Minibinder mutations against bacterial NIF3

A lone tyrosine, between a proline and a glutamate, marks the loop beside an alanine-rich helical surface on the bacterial NGG1p interacting factor NIF3. That loop and surface formed the site for an 81-residue minibinder.

Target sequence, possibly one domain of the protein: MFKIEFYVPEQNYEPVTQALFSAGAGKIGVYDQCAWRTAGIGQFRPLDGSVPYIGESGRLECFSEVKVEVVCSEEFLSKACAALISAHPYEVPAYFVTEMLDTKDFGLGK

Starting binder: MRAKLEGMSPEEQKAFLNELAKQAEAETDEAKKNDLLLTYFMAAYAVKQSPSLSRAEKKKILSPSKERVMRVLLGLSDDQN

Predicted structure:
């Protein structure tokens, strides 16, 4: 089982998560459209042209966004990532994929 | 899908993506709509990954259909809490 984490402007949260759900992400047992989000502030400083940003470089940009977490089985992971990248407003979206351990491997119950 | 798109010109790729988006928008069966959307996402991803297309070409191919697909996705989220 995998966890997909990504960052998106709030106005794009709904269509981007819907793209993930349509690709098969967000299913836990008998529930679908499972997601979690946290409002936060993202930041970056553009390095465009590199030279203009040395020493006195451009402004640090701060902006409101949401961090989104969606679970995904291995079967749908490729499709879900393609959906995320295709639907995301940014050309190169920030996202991470983490594999989660199966708790039955720890003897906690079948 | 990549192999299929590699046989198309940029204008053919644009038309292919636009047709998928229109079909997804018009489709009333939820399962078929999701299949069309998935086909669109895989094709759009293949265009983004193309080593033979410039950034400007990718934008021209993708932008019209992406606008339509975003409307389709918003319609799905409005389909009940």
């Amino acid at each position: 089982m995998f966890k997909i984490e990504f960052y998106v402007p709030e106005q794009n949260y709904e269509p981007v998560t819907q793209a993930l759900f349509s690709a098969g992400a967000g299913k836990i047992g008998v529930y679908d459209q499972c997601a979690w989000r946290t409002a936060g502030i993202g930041q970056f400083r553009p390095l465009d042209g590199s030279v203009p940003y040395i020493g006195e470089s451009g402004r640090l940009e701060c902006f409101s966004e949401v961090k989104v977490e969606v679970v995904c089985s291995e079967e749908f992971l490729s499709k879900a990532c393609a959906a995320l990248i295709s639907a995301h407003p940014y050309e190169v979206p920030a996202y991470f994929v983490t594999e989660m351990l199966d708790t039955k491997d720890f003897g906690l119950g079948k | 899908m990549r192999a299929k798109l590699e046989g198309m010109s940029p204008e053919e790729q644009k038309a292919f993506l636009n047709e998928l988006a229109k079909q997804a928008e018009a489709e009333t069966d939820e399962a078929k709509k999701n299949d069309l959307l998935l086909t669109y996402f895989m094709a759009a991803y293949a265009v983004k990954q193309s080593p033979s297309l410039s950034r400007a070409e990718k934008k021209k191919i993708l932008s019209p259909s992406k606008e339509r697909v975003m409307r389709v996705l918003l319609g799905l989220s409005d389909d009940q809490n």

All structures and outcomes here were computed, and none was measured in a laboratory. Each round mutated the best design so far, called the reference. Mutations always refer to the binder, which met the target through its helices 3 and 4.

Round 1 tried Phe41→Tyr in helix 3, where the phenylalanine lay against target Ala19, Ala83 and Ser86 and made a backbone hydrogen bond to Ser86. The mutation impaired predicted binding. Tyrosine kept those contacts, but binder Lys66 lost its bond to the Ser86 backbone, while binder Lys48 and Ser77 gained contact with target Ile85 and Glu14, respectively. The hydroxyl may have nudged the fit.

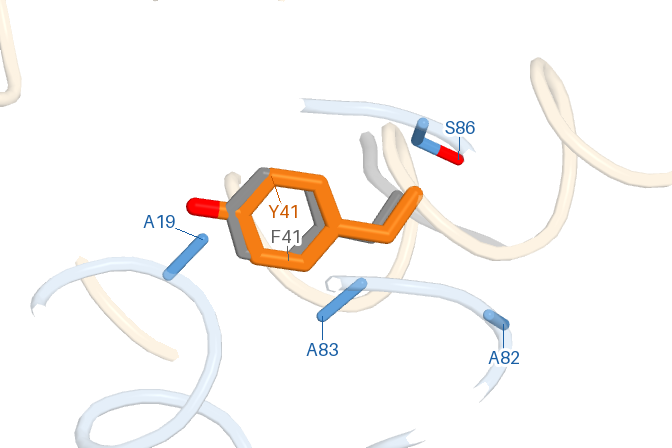
Phe41→Tyr near target Ala19, Ala82, Ala83 and Ser86, with the old side chain gray, the new one orange and target residues blue. Here and below, any dashes link polar atoms that lie close in one sampled model; the text follows the consensus of the predictions, so the two can differ.

Round 2 combined Phe41→Tyr + Tyr45→Asp. Tyr45, a turn further along the helix, had covered target Ala82 and Ile85. In short, binding was likely much worse. No reliable pose emerged, perhaps because a carboxylate suited that nonpolar patch poorly.

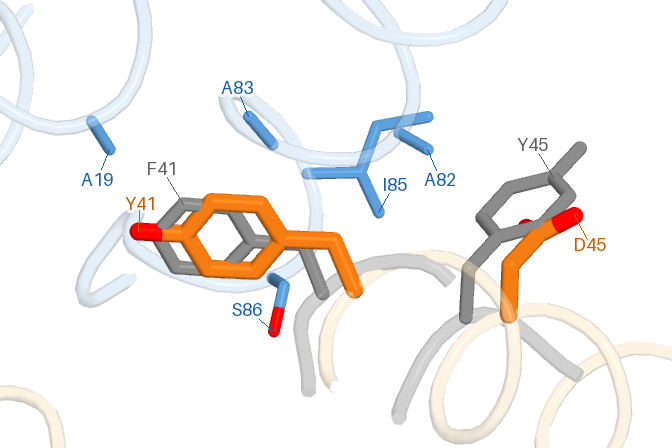
Phe41→Tyr + Tyr45→Asp with target Ala19, Ala82, Ala83, Ile85 and Ser86.

Round 3 made Phe41→Gly + Ala44→Val, removing the ring and enlarging a residue that only grazed target Ser86. Afterward, predicted affinity was far lower. The binder's placement became uncertain, so valine evidently could not make up for the ring.

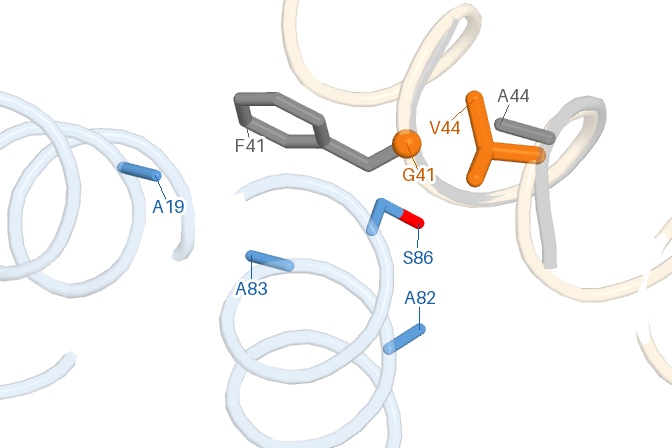
Phe41→Gly + Ala44→Val laid onto the earlier pose, near target Ala19, Ala82, Ala83 and Ser86.

Round 4 considered Phe41→Gly alone, stripping the side chain from over target Ala19 and Ala83. It greatly worsened modelled binding and left no dependable pose. Glycine probably uncovered the alanines and may also have loosened helix 3.

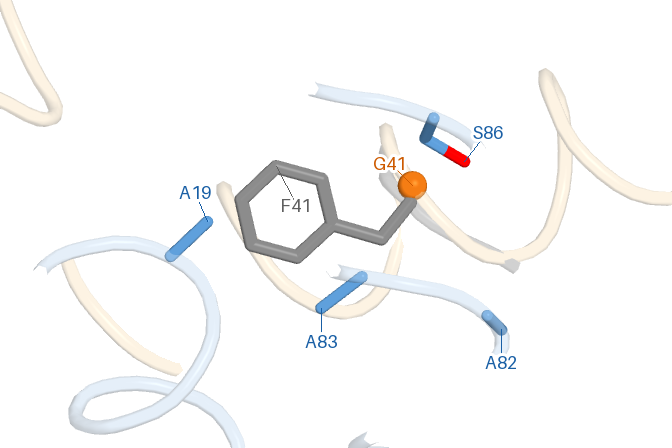
Phe41→Gly laid onto the earlier pose, near target Ala19, Ala82, Ala83 and Ser86.

Round 5 put a smaller ring against target Ala82 and Ile85 through Tyr45→His. With it, the complex was expected to be less stable. Histidine touched the same residues, so the contacts did not explain the loss.

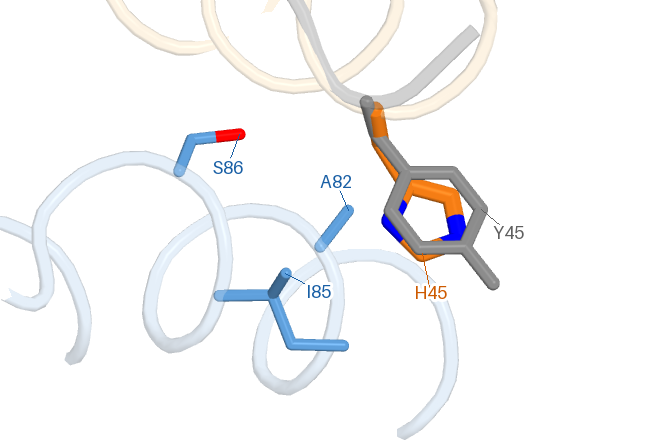
Tyr45→His beside target Ala82, Ile85 and Ser86.

Round 6 tested Lys48→Tyr, replacing a helix 3 lysine that hydrogen-bonded to the backbone of target Ile85. In this variant, the predicted hold was far weaker. The pose was unresolved, and a stiff ring presumably could not reach the backbone as a flexible amine had.

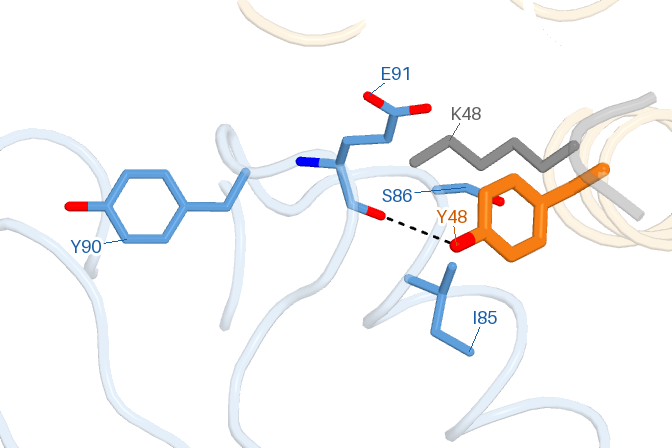
Lys48→Tyr near target Ile85, Ser86, Tyr90 and Glu91.

Round 7 made Lys66→Ile + Leu73→Ile in helix 4. Lys66 had bonded to the backbone of target Ser86 and His88 and touched Ala87, while Leu73 rested on Pro15, Gln18 and Ala19. The pair severely impaired predicted binding. No trustworthy pose remained, and either the lost amine or the altered branching could have been responsible.

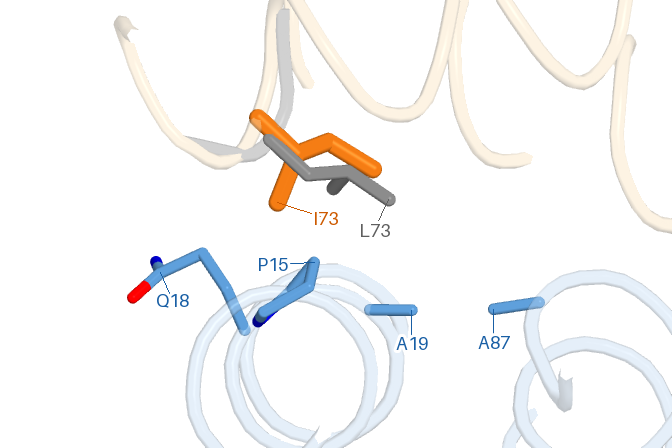
Leu73→Ile laid onto the earlier pose, with target Pro15, Gln18, Ala19 and Ala87.

Round 8 tried Asn34→Asp, at a helix 3 residue that touched and hydrogen-bonded to target Ser22. The upshot was likely better binding, and the variant became the reference. Aspartate kept the same contacts. A carboxylate may accept the serine's hydrogen bond more readily, though the contacts showed no difference.

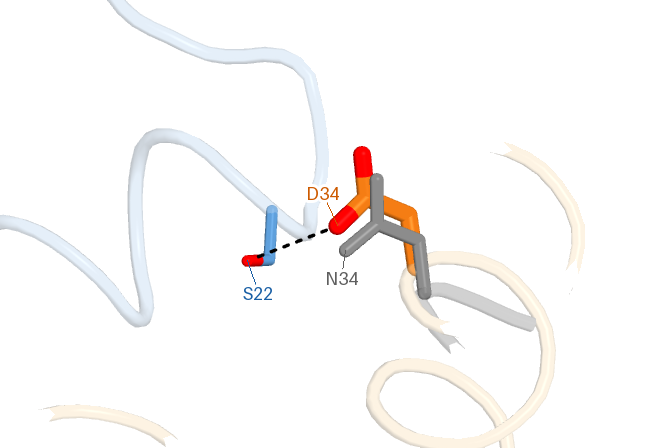
Asn34→Asp beside target Ser22.

Round 9 added Phe41→Tyr to the Asp34 design, where the ring still met target Ala19, Ala83 and Ser86. After the mutation, computed affinity was far lower. With no settled pose, it was unclear why the cost exceeded that of round 1.

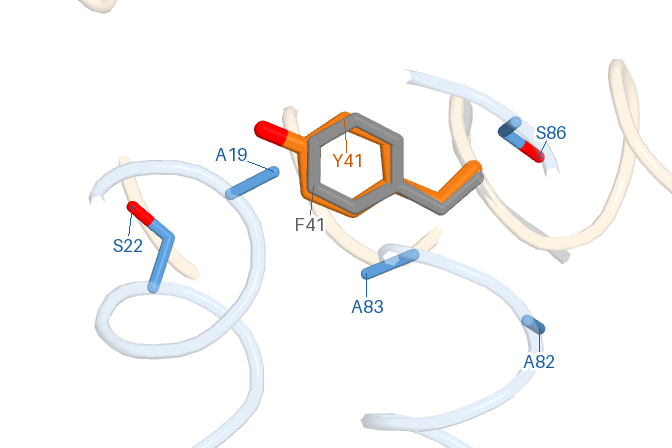
Phe41→Tyr with target Ala19, Ser22, Ala82, Ala83 and Ser86.

Round 10 considered Asp34→Lys + Leu38→Ile. The aspartate had bonded to target Ser22, and the leucine, a turn away, had touched Ala23 and Lys79. The pair improved modelled binding and was carried forward. Lys34 touched Ser22 without the hydrogen bond, while Ile38 kept the leucine's partners and added Ser22. Closer packing may have outweighed the lost bond, but neither mutation was tested alone.

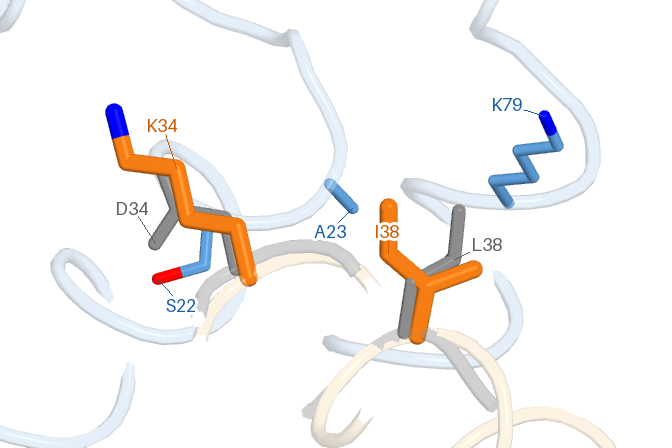
Asp34→Lys + Leu38→Ile with target Ser22, Ala23 and Lys79.

Round 11 exchanged the ring over target Ala19, Ala83 and Ser86 for a branched side chain with Phe41→Ile. The complex was then expected to be far less stable. It had no convincing pose, suggesting that hydrophobicity without a ring's breadth was insufficient.

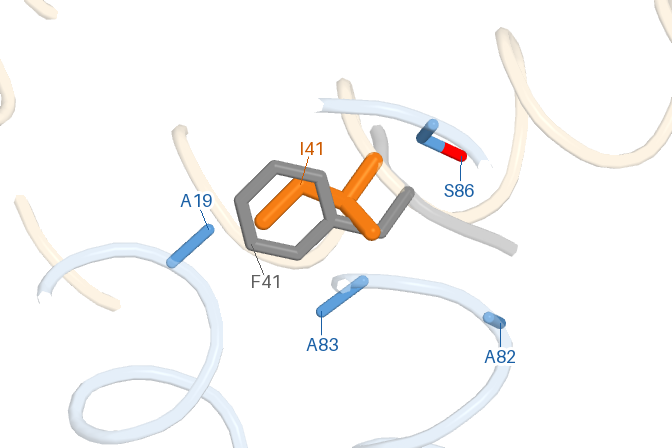
Phe41→Ile near target Ala19, Ala82, Ala83 and Ser86.

Round 12 made Ala24→Leu + Lys34→Asn. Ala24, in helix 2, had no lasting target contact, and Lys34 lay against target Ser22. This variant's predicted hold was weaker. Leu24 also lacked steady contact, and Asn34 touched Ser22 without a hydrogen bond. Binder Leu37 newly reached Ser22 and Tyr45 gained a backbone bond to Ser86, so the contacts gave no clear reason for the decline.

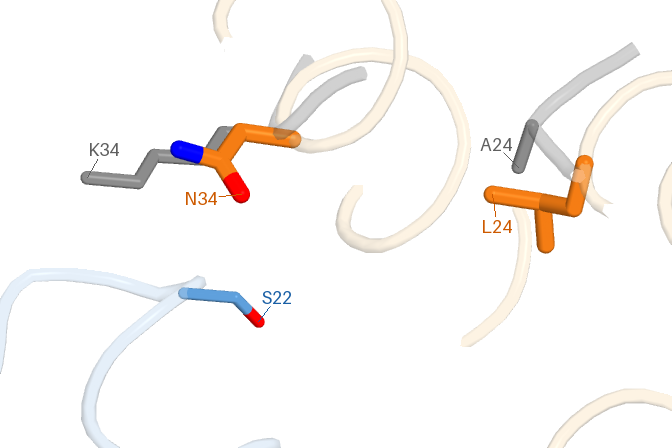
Ala24→Leu + Lys34→Asn, with target Ser22 drawn.

Round 13 tried Met42→Gln + Leu73→Met. Met42 in helix 3 had leaned on target Lys79, and Leu73 on Pro15, Gln18 and Ala19. Together they sharply impaired predicted binding. The pose could not be assigned, and either added polarity at 42 or added flexibility at 73 might have disturbed the packing.

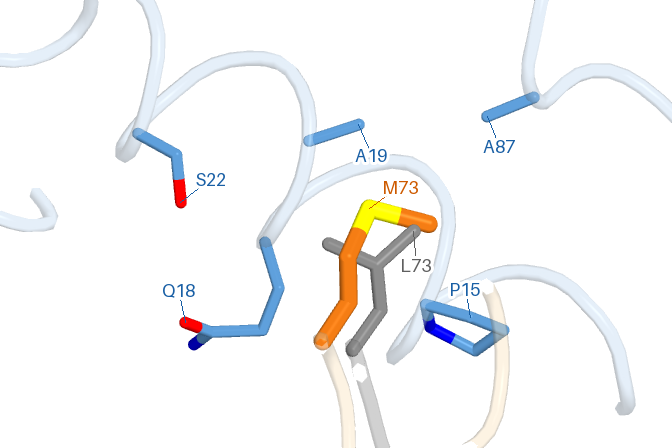
Leu73→Met laid onto the earlier pose, with target Pro15, Gln18, Ala19, Ser22 and Ala87.

Round 14 swapped basic residues in helix 4 with Arg55→Lys + Lys66→Arg. Arg55 had formed a salt bridge with target Glu91, and Lys66 had touched Ala87 and bonded to the Ser86 and His88 backbone. Put briefly, binding was likely much worse. Lys55 kept the salt bridge, whereas Arg66 bonded to the Ala87 and His88 backbone and no longer packed against Ala87. This hinted that shape mattered as well as charge, though neither mutation was isolated.

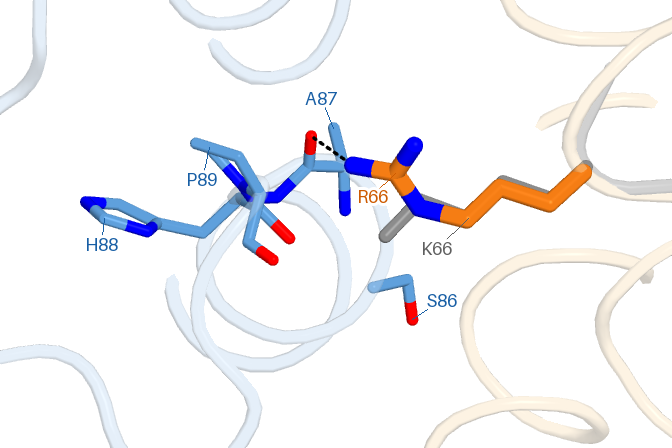
Lys66→Arg beside target Ser86, Ala87, His88 and Pro89.

Round 15 combined Phe41→Tyr + Tyr45→Thr, changing the rings over target Ala19, Ala83 and Ser86 and over Ala82 and Ile85. Predicted affinity was higher afterward, and this became the reference. Tyr41 left Ser86, spread across Ala19, Ala23, Ala82 and Ala83, and hydrogen-bonded to Ser22. Thr45 kept the old packing and bonded to the Ala82 backbone, while binder Lys48 gained bonds to the His88 and Tyr90 backbone. Contacts from binder Ile38 to Ser22 and Met42 to Lys79 were lost, as was the Lys66 bond to Ser86.

The smaller threonine may have let Tyr41 shift to where its hydroxyl had a partner. However, Thr45 was never tested alone, and positions 34 and 38 had also changed since the earlier tyrosine variants.

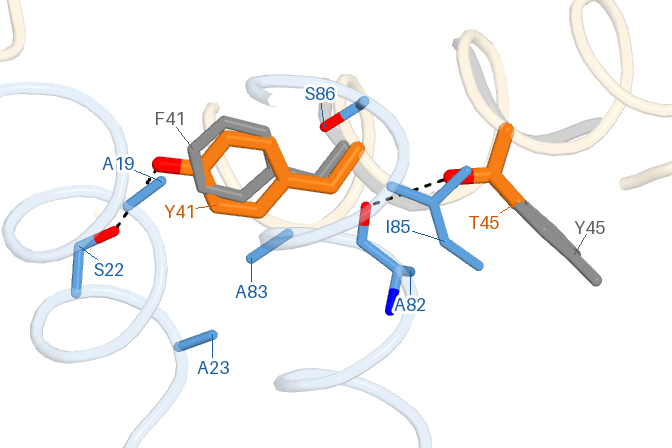
Phe41→Tyr + Tyr45→Thr with target Ala19, Ser22, Ala23, Ala82, Ala83, Ile85 and Ser86.

Round 16 considered Ile38→Met + Ser77→Asn. Ile38 had touched target Ala23 and Lys79, while Ser77 in helix 4 had no persistent contact. The pair greatly worsened modelled binding. Met38 kept the same partners, and Asn77 hydrogen-bonded to target Glu14 and Gln18, so the contacts left the drop unexplained.

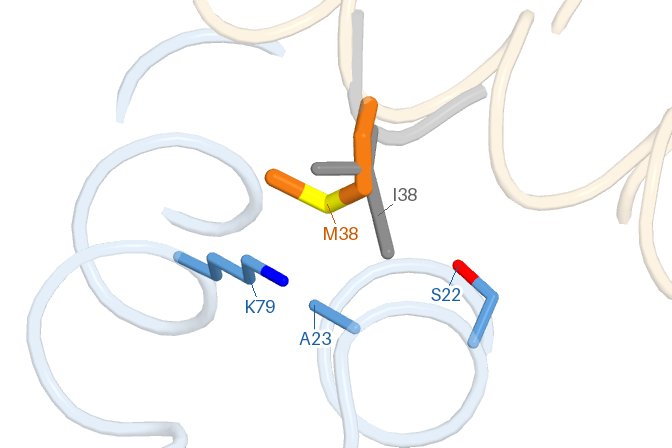
Ile38→Met near target Ser22, Ala23 and Lys79.

The best design came from round 15 and differed from the start by Asn34→Lys + Leu38→Ile + Phe41→Tyr + Tyr45→Thr. Its interface was modelled with confidence, and its predicted binding was far better than the starting binder's.

Final binder: MRAKLEGMSPEEQKAFLNELAKQAEAETDEAKKKDLLITYYMAATAVKQSPSLSRAEKKKILSPSKERVMRVLLGLSDDQN

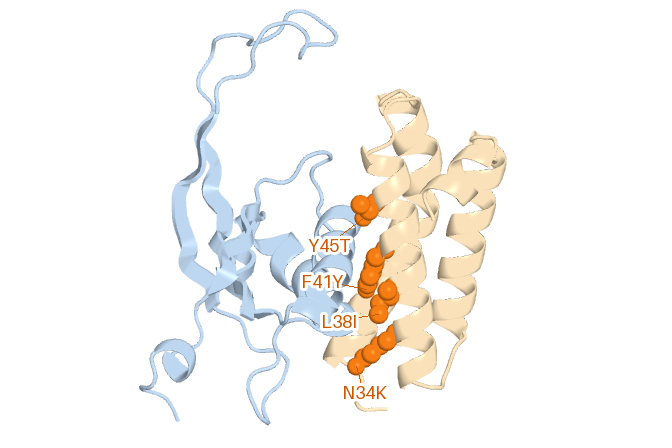
The whole final complex, with the target pale blue, the binder pale orange and side chains that differ from the start as orange spheres.

Overall, the predictions favored an aromatic ring at binder position 41 over the target's alanines, with tyrosine preferred only alongside Thr45, Lys34 and Ile38. They favored lysines at 48 and 66 for the target backbone from Ile85 into the loop, and the best design paired Arg55 and Lys58 with target Glu91. Nonpolar Ile38 covered target Ala23 and Lys79, and Met70, Leu73 and Leu74 surrounded Pro15. Position 34, beside target Ser22, accepted either charge.

The predictions argued against glycine or isoleucine at 41, histidine at 45 and tyrosine at 48. Aspartate at 45, methionine at 38 and replacements at 66 or 73 also fared badly, though only in paired mutations. Extra hydrogen bonds did not by themselves ensure better predicted binding.